# Side-chain replacements in an antibody Fv against a CoA-binding protein

Target, a CoA-binding protein from Actinomycetota: MESLKDKNKTIALVGASNDPTKYGNKILLNLKSKGFNVVPINNKEEEIDGSPSYRSVTDIKDCPSIINFVVPPNIGIEITKDLVEKGYDNFWYQPGAESEEISNYLKEQGKNYIDDQCIMVVAK

Starting Fv, numbered sequentially along each chain: VH: QVQLVQSGAEVKKPGASVKVSCKASGYDFTWYLINWVRQATGQGLEWMGWMDPPSGKTGYAQKFQGRVTMTRNTSISTAYMELSSLRSEDTAVYYCARLSMQHQGETYAGLDVWGQGTTVTVSS VL: QSVLTQPPSVSAAPGQKVTISCSGSSSLLQRNDVYWYQQLPGTAPKLLIYSNNKRPSGIPDRFSGSKSGTSATLGITGLQTGDEADYYCGTSEYSGTYYEVFGGGTKLTVL

A model of the two together, with the target as the first chain:
């Protein structure tokens, strides 16, 4: 919540897409239209909606204030584990990207996470 | 309750333009793509195009390219479709419909909420 | 230039079962989920089935869907006179650009 007050802070969007029928495209366009600094993370695209796309959160220079997930949980758990091992925090799972396996892991690791709210609702 | 409410019936002469409005309520208008679909009497559904409310980005069916403009006013949760250079073949019921976002982290598909339709009659 | 093909009409008696087919290219149907819409006379279409076989809240389980290969099927059991409507299959296609594909529609008559 507090990290959404400063729009200069970086939001990493894991699962961003150029396909307008995908949730990852909708979130990207929604947050950009509100003036947020959103960095797309996608391992298949070099550019998403005119912004450079990165293959991993670890490839962006700024430490993201929010890591927002819109990938299937079986993909998301592996990315989550990698990022936790590398010291990242502030995870946010969109509806459908969350799982009990992910939340149990993050609780065990003492990480901050949100898995019961849509960022498009909260972000103003 | 989630709904899309469209403007009333229109009667136009050939060569004129029509602008149909579609007001959303009961949900965040910026979350969902709006599609426009028309249906001539006794005919099937004909897709016209889509519009992304926060960004205003659009895509149009080739048949309507150059004659259709889809816009919105997010402050009043309203989408618009304007069709110019009207012909008798444009006589139809025009629907707005939102694209479902029921599968977070996956492809979302299906038009889950439809407006009531706006009858446009083009006659000399 | 994707096409979904449906029979123009089907009919059956009250209480019986009917199926409505929706055919497309294998690439279209393998890549994309199929949805079904019901359009009662004089009304807007209503989403009946999404994700090939799932029902939105409020749709009774006598409506079912399936997809196999180049075909999708809507099944309706326990037919009622109120089921008399036009039924459309559809997909959302993305191949560089997004567009919706609708079948031509099937008129169901309940005799």
């Amino acid at each position: 919540m507090e990290s959404l007050k400063d729009k200069n802070k970086t939001i990493a969007l894991v699962g961003a897409s150029n396909d307008p029928t995908k949730y990852g495209n909708k979130i990207l366009l929604n947050l950009k239209s509100k003036g947020f600094n959103v960095v797309p993370i996608n391992n298949k695209e070099e550019e998403i909606d005119g912004s450079p796309s990165y293959r991993s959160v670890t490839d962006i220079k700024d430490c993201p204030s929010i890591i927002n997930f819109v990938v299937p949980p079986n993909i998301g758990i592996e990315i989550t584990k990698d990022l936790v091992e590398k010291g990242y925090d502030n995870f946010w799972y969109q509806p459908g990207a969350e799982s009990e396996e992910i939340s149990n892991y993050l609780k065990e690791q003492g990480k901050n996470y949100i898995d019961d709210q849509c960022i498009m609702v909260v972000a103003k | 309750q989630v709904q899309l409410v469209q403007s009333g019936a229109e009667v136009k002469k050939p060569g004129a333009s029509v602008k149909v409005s579609c007001k959303a309520s009961g949900y965040d208008f910026t979350w969902y793509l709006i599609n426009w679909v028309r249906q001539a009497t006794g005919q099937g559904l004909e897709w016209m195009g889509w519009m992304d409310p926060p960004s205003g980005k659009t895509g149009y069916a080739q048949k309507f390219q150059g004659r259709v403009t889809m816009t919105r006013n997010t402050s009043i949760s309203t989408a618009y479709m304007e069709l110019s250079s009207l012909r008798s073949e444009d006589t139809a019921v025009y629907y707005c419909a939102r694209l479902s976002m029921q599968h977070q982290g996956e492809t979302y598909a299906g038009l889950d909420v439809w407006g009531q339709g706006t009858t446009v009659t083009v006659s000399s | 230039q994707s096409v979904l093909t449906q029979p123009p009409s089907v009919s059956a008696a009250p209480g019986q079962k009917v199926t409505i087919s929706c055919s497309g290219s294998s690439s279209l149907l393998q890549r994309n989920d199929v949805y079904w819409y019901q359009q009662l006379p004089g009304t807007a279409p209503k989403l009946l089935i999404y994700s090939n076989n799932k029902r939105p809240s409020g749709i009774p389980d006598r409506f079912s869907g399936s997809k196999s290969g180049t075909s999708a099927t809507l099944g309706i059991t326990g037919l009622q006179t109120g089921d008399e409507a036009d039924y459309y299959c559809g997909t959302s296609e993305y191949s560089g650009t997004y567009y919706e594909v609708f079948g031509g529609g099937t008129k169901l008559t309940v005799l």

Every structure and binding effect described here is computed rather than measured.

## Mutant 1

Imagine the starting design with tyrosine in place of heavy-chain Lys57 and glutamate in place of heavy-chain Gly105. How would its predicted affinity compare?

Result: Predicted affinity is lower, so the starting design remains the incumbent, the best design so far. Lys57 forms a salt bridge with target Asp49, and Gly105 grazes target Pro72. Tyrosine cannot supply that positive charge, while glutamate adds bulk and charge where there was no side chain. Either could hurt, but the mutant cannot be placed reliably on the target, so its contacts are unknown.

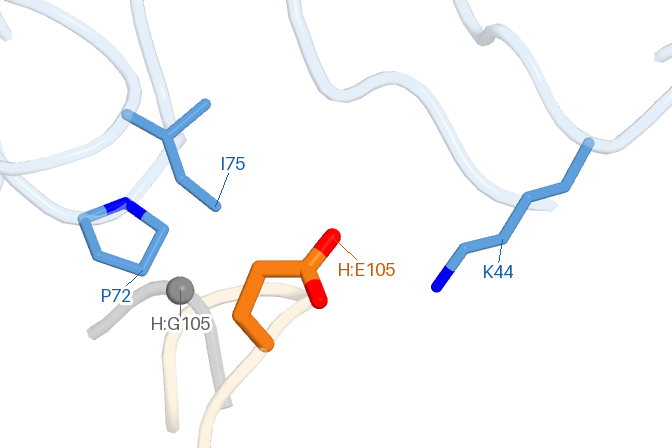
Glutamate (orange) in place of heavy-chain Gly105 (gray), with target Lys44, Pro72 and Ile75 (blue) and the old binder laid onto the new pose. Dashes in these pictures mark polar contacts in a single prediction; the text follows the consensus of the predictions, so the two can differ.

## Mutant 2

Is a mutant with tryptophan in place of heavy-chain Met101 predicted to bind better than the incumbent, worse, or the same?

Result: Worse, by prediction, and the incumbent stays. Met101, in CDR-H3, rests against Tyr23 and Lys26 on a target helix. No dependable bound structure emerges with tryptophan. This is the only replacement, and a reasonable inference is that a large, rigid ring fits poorly where flexible methionine can adapt.

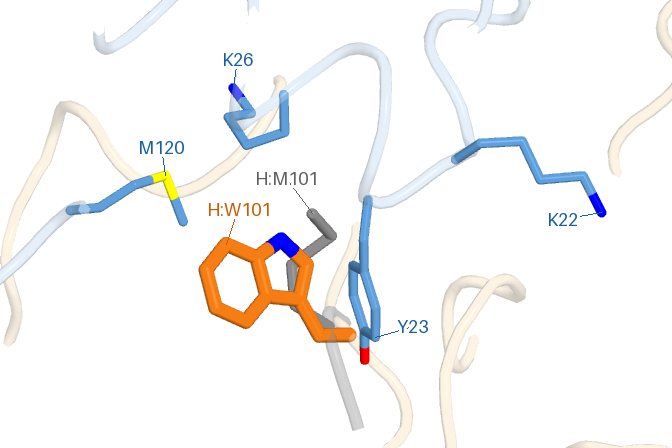
Tryptophan in place of heavy-chain Met101, with target Lys22, Tyr23, Lys26 and Met120.

## Mutant 3

Is predicted binding preserved with leucine in place of heavy-chain Gln104 and glycine in place of light-chain Tyr98?

Result: No, it is predicted to fall, and neither replacement is kept. Gln104 lies against target Gly96, while Tyr98 in CDR-L3 covers target Pro20 and Thr21. Glycine removes that aromatic cover and may loosen the loop. The mutant's placement is uncertain, however, and leucine could share the blame.

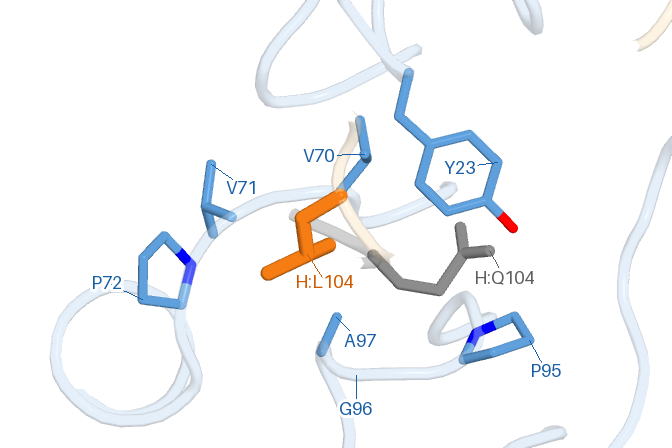
Leucine in place of heavy-chain Gln104, with target Tyr23, Val70 to Pro72 and Pro95 to Ala97.

## Mutant 4

Do tyrosine in place of heavy-chain Asp52 and lysine in place of light-chain Tyr94 disrupt the modelled association?

Result: Yes, the modelled association weakens, and the incumbent holds. Asp52 in CDR-H2 makes a salt bridge with target Lys26 and touches target Leu29. Tyr94 lies along the target loop at Asn18, Asp19 and Pro20. The mutant gives up both a complementary charge and a flat packing surface. Either loss could matter, and there is no trustworthy model of the new contacts.

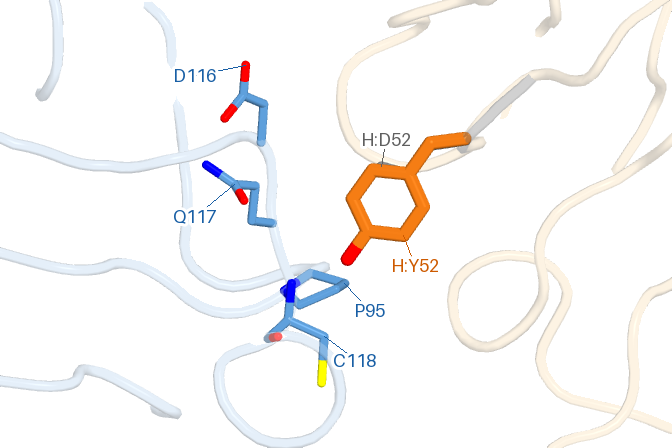
Tyrosine in place of heavy-chain Asp52, with target Pro95, Asp116, Gln117 and Cys118 and the old binder laid onto the new pose.

## Mutant 5

What are aspartate in place of heavy-chain Tyr32 and glycine in place of heavy-chain Gln104 likely to do to binding?

Result: Likely nothing, as predicted binding is about the same, so the incumbent stays. Residue 32 only brushes target Lys26 in either form. Gly104 trades glutamine's packing against target Gly96 for a hydrogen bond between its own backbone and that of target Pro95. Heavy-chain Trp31 also gains a backbone hydrogen bond to target Lys26. These gains may merely offset the lost packing and added flexibility.

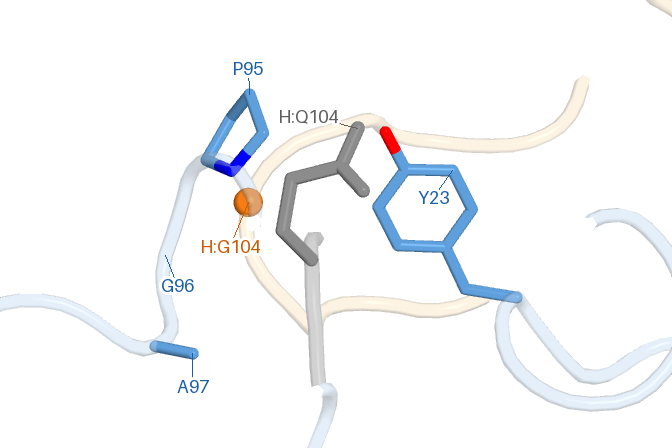
Glycine in place of heavy-chain Gln104, with target Tyr23, Pro95, Gly96 and Ala97.

## Mutant 6

Relative to the incumbent, would isoleucine in place of heavy-chain Trp31 and proline in place of heavy-chain Gln104 be expected to raise or lower binding?

Result: They are expected to raise it, and this mutant becomes the incumbent. In CDR-H1, Trp31 spans target Cys118, Met120 and Val121, whereas Ile31 reaches only Met120. At position 104 the footprint grows from target Gly96 alone to Tyr23, Val70, Val71, Pro72, Gly96 and Ala97. Proline's compact ring plausibly suits this largely nonpolar patch and may stiffen CDR-H3, though this comparison cannot separate the two replacements.

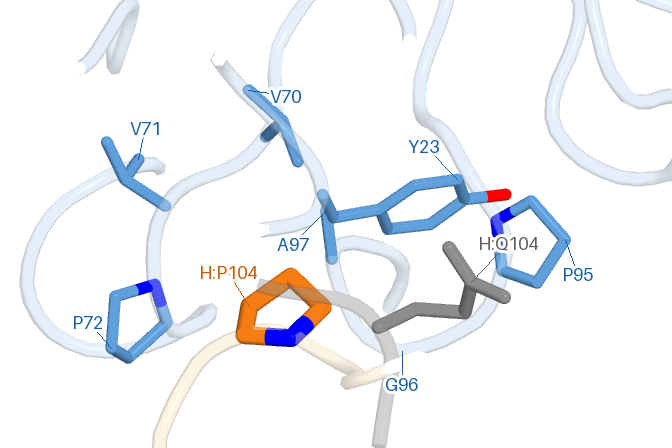
Proline in place of heavy-chain Gln104, with target Tyr23, Val70 to Pro72 and Pro95 to Ala97.

## Mutant 7

Imagine the incumbent with tryptophan in place of heavy-chain Asp28 and tyrosine in place of heavy-chain Thr107. How would its computed affinity compare?

Result: Computed affinity is far lower, and both replacements are dropped. Asp28 merely skims target Met120 and Val121, and Thr107 has no persistent target contact in the incumbent. The mutant yields no reliable complex, so contacts do not explain the large loss. Bulky rings might crowd the interface or reshape the binder's loops.

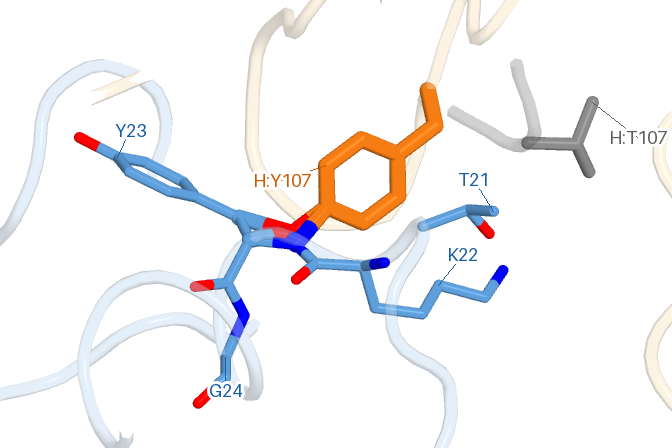
Tyrosine in place of heavy-chain Thr107, with target Thr21, Lys22, Tyr23 and Gly24.

## Mutant 8

With tryptophan in place of heavy-chain Ile31 and threonine in place of heavy-chain Ser55, is predicted binding better, worse, or the same?

Result: About the same, by prediction, so the incumbent is unchanged. Trp31 extends the contact with target Met120 to Cys118 and Val121 again. Ser55 grazes target Leu29 and Ser33, whereas Thr55 settles against Leu29, and heavy-chain Pro54 loses its contact with target Asn30. Because the advantage of mutant 6 survives the return of tryptophan, Pro104 is its likelier source.

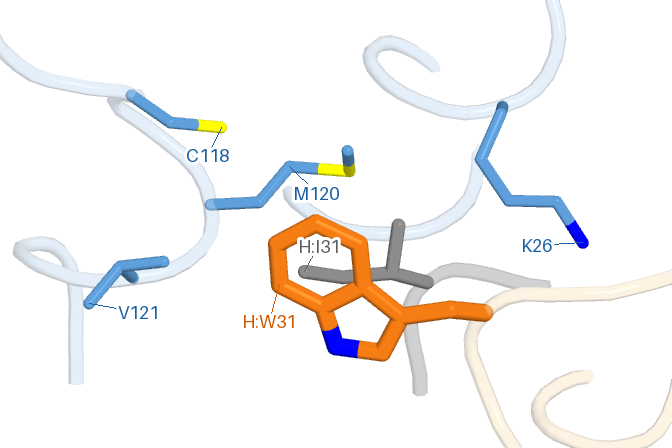
Tryptophan in place of heavy-chain Ile31, with target Lys26, Cys118, Met120 and Val121.

## Mutant 9

Is predicted binding preserved with lysine in place of heavy-chain Pro54 and phenylalanine in place of heavy-chain His103?

Result: Yes, it is essentially preserved in the prediction, and the incumbent stays. Pro54 sits against target Asn30, while Lys54 only brushes target Asn30 and Ser33. Phe103 exchanges histidine's hydrogen bond to the backbone of target Pro95 for packing against target Tyr23 and Pro95. Heavy-chain Ile31 also loses its contact with target Met120. Gains and losses may cancel.

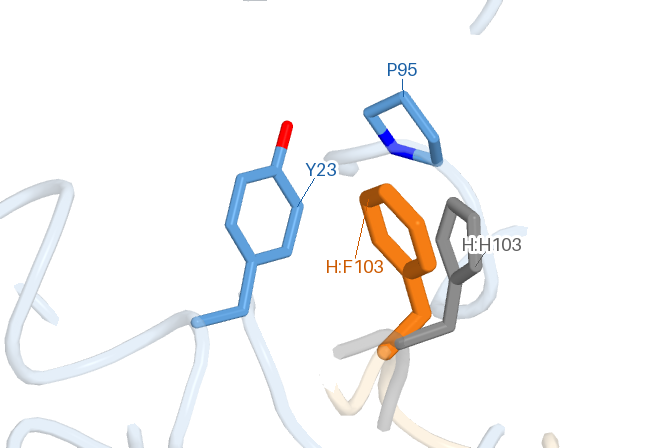
Phenylalanine in place of heavy-chain His103, with target Tyr23 and Pro95.

## Mutant 10

Does leucine in place of heavy-chain Pro54 disrupt the modelled association?

Result: No, the modelled association is promoted, and this mutant becomes the incumbent. Leu54 in CDR-H2 keeps proline's contact with target Asn30 and adds the neighboring Leu29 on the target helix. The gain belongs to this single replacement, probably because leucine reaches farther than proline and offers a nonpolar tip, which the lysine of mutant 9 lacks.

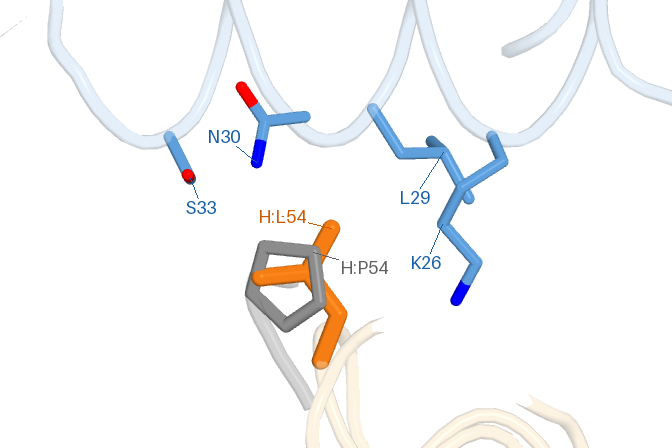
Leucine in place of heavy-chain Pro54, with target Lys26, Leu29, Asn30 and Ser33.

## Mutant 11

What are proline in place of heavy-chain Tyr32 and phenylalanine in place of heavy-chain Leu33 likely to do to binding?

Result: They are predicted to diminish it greatly, and neither is carried forward. Tyr32 has no lasting target contact in the incumbent, but Leu33 nestles against target Pro20 and Thr21. The mutant's binding geometry is unresolved. Proline may distort the CDR-H1 backbone, phenylalanine may be too large for leucine's space, or both.

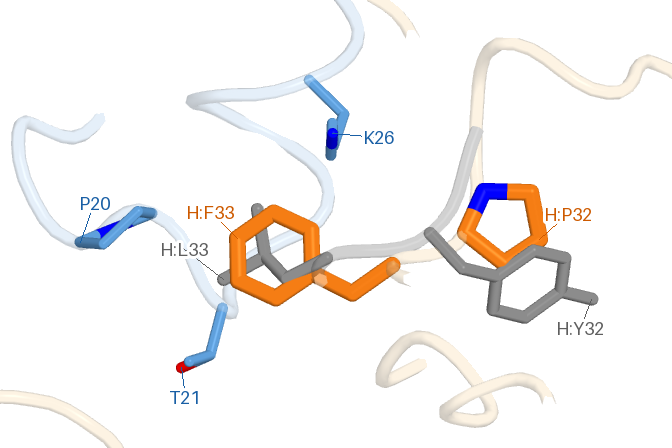
Phenylalanine in place of heavy-chain Leu33 and proline in place of heavy-chain Tyr32, with target Pro20, Thr21 and Lys26.

## Mutant 12

Would proline in place of heavy-chain Leu33 and arginine in place of light-chain Tyr94 be expected to raise or lower binding relative to the incumbent?

Result: They are expected to lower it sharply, so the incumbent stands. Both original residues grip one target loop, Leu33 at Pro20 and Thr21, and Tyr94 at Asp19 and Pro20. No convincing complex emerges for the mutant. Proline has less reach than leucine, and arginine puts a flexible, charged chain where a ring was, so the pair may undo packing around target Pro20.

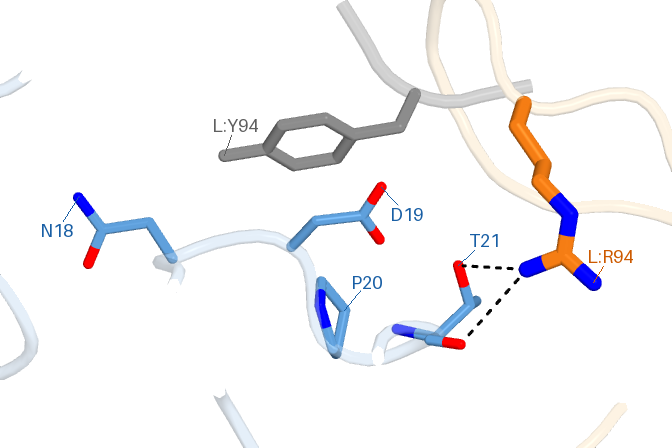
Arginine in place of light-chain Tyr94, with target Asn18, Asp19, Pro20 and Thr21.

## Mutant 13

Imagine a binder that differs from the incumbent only by isoleucine in place of heavy-chain Met101. How would its predicted affinity compare?

Result: Predicted affinity is comparable, and methionine is retained. In this incumbent Met101 leans on target Tyr23. Ile101 meets both Tyr23 and Lys26 of the target, and heavy-chain Gln102 gains a backbone-to-backbone hydrogen bond with target Thr21. The extra contacts bring no clear benefit, but the position appears to accept another nonpolar side chain of similar size.

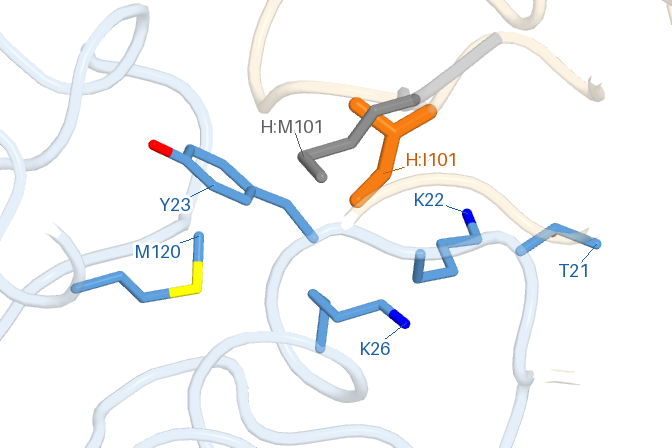
Isoleucine in place of heavy-chain Met101, with target Thr21, Lys22, Tyr23, Lys26 and Met120.

## Mutant 14

Is a mutant with tryptophan in place of heavy-chain Ile31 and leucine in place of heavy-chain His103 predicted to bind better than the incumbent, worse, or the same?

Result: Better, by prediction, and it becomes the incumbent. Ile31 makes a backbone hydrogen bond to target Lys26, whereas Trp31 lies over target Met120 and Val121. Leu103 keeps histidine's packing against target Tyr23 and adds target Pro95, while heavy-chain Gln102 loses a hydrogen bond to target Lys22. Broader nonpolar contact plausibly outweighs the polar losses. The credit goes to the pair, since neither replacement is tested alone.

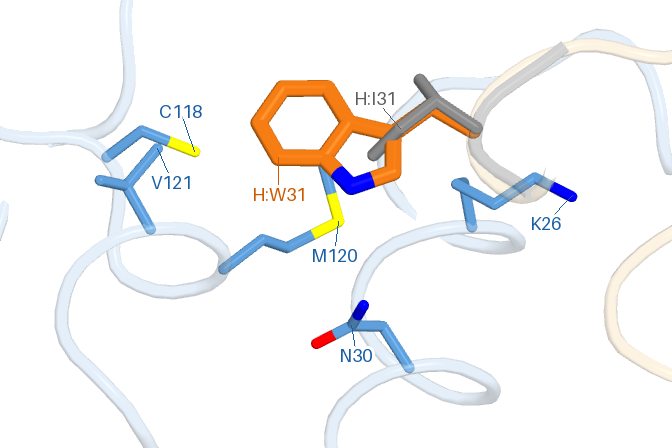
Tryptophan in place of heavy-chain Ile31, with target Lys26, Asn30, Cys118, Met120 and Val121.

## Mutant 15

Is predicted binding preserved with glutamate in place of heavy-chain Tyr32 and phenylalanine in place of heavy-chain Met101?

Result: No, it is predicted to fall steeply, and the incumbent stays. Tyr32 grazes target Lys26, while Glu32 makes no consistent contact. Phe101 keeps methionine's contacts with target Tyr23 and Lys26 and adds Thr21 and Lys22, and heavy-chain Gln102 gains hydrogen bonds to the latter two target residues. These contacts do not explain the loss. Strain from a ring at position 101 would fit both the setback with tryptophan and the tolerance of isoleucine, but glutamate may also contribute.

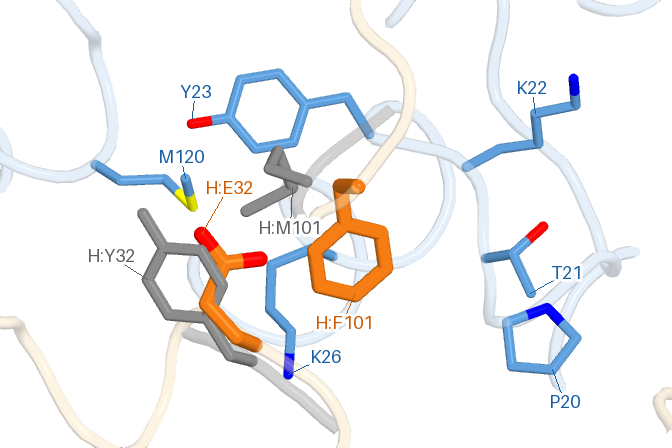
Phenylalanine in place of heavy-chain Met101 and glutamate in place of heavy-chain Tyr32, with target Pro20 to Tyr23 and Lys26.

## What the predictions favor

The best design overall is mutant 14, which has a confidently modelled interface and is predicted to bind far better than the start. It differs from the start by heavy-chain Leu54, Leu103 and Pro104, with position 31 back at its original tryptophan.

Final sequence: VH: QVQLVQSGAEVKKPGASVKVSCKASGYDFTWYLINWVRQATGQGLEWMGWMDPLSGKTGYAQKFQGRVTMTRNTSISTAYMELSSLRSEDTAVYYCARLSMQLPGETYAGLDVWGQGTTVTVSS VL: QSVLTQPPSVSAAPGQKVTISCSGSSSLLQRNDVYWYQQLPGTAPKLLIYSNNKRPSGIPDRFSGSKSGTSATLGITGLQTGDEADYYCGTSEYSGTYYEVFGGGTKLTVL

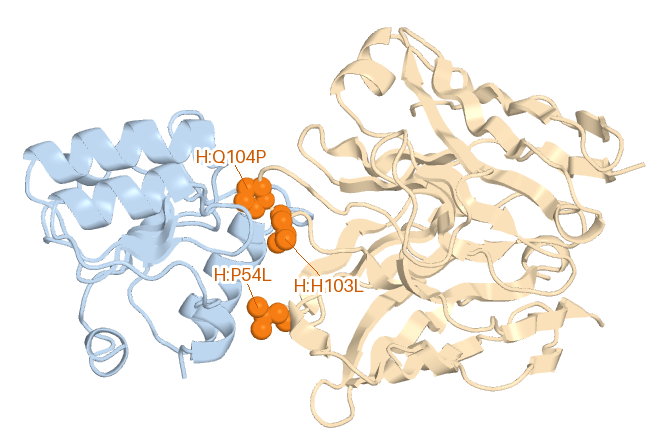
The whole final complex, with the target pale blue, the binder pale orange and the side chains that differ from the start as orange spheres.

The predictions favor aromatic and aliphatic cover around target Pro20 and Thr21, supplied by heavy-chain Leu33, Trp50 and Leu99 and light-chain Tyr94 and Tyr98. They also favor designs that keep the salt bridges from heavy-chain Asp52 to target Lys26 and from heavy-chain Lys57 to target Asp49. This evidence comes from paired replacements, and Trp50 and Leu99 are untested.

Elsewhere on the heavy chain, the preference is for nonpolar side chains of suitable size. Leu54 reaches target Leu29, methionine or isoleucine at 101 meets target Tyr23 and Lys26, and Leu103 spans target Tyr23 and Pro95. Pro104 fits against the target loops carrying Val70 and Gly96. Position 31, near target Met120, accepts tryptophan or isoleucine.

The predictions argue against aromatic rings at heavy-chain position 101 and, less separably, against proline at heavy-chain 32 or 33, added bulk at heavy-chain 28 and 107, and loss of the light-chain tyrosines. Extra contacts alone do not ensure better predicted binding. The favored designs extend nonpolar packing while preserving both the salt bridges and the cover over target Pro20.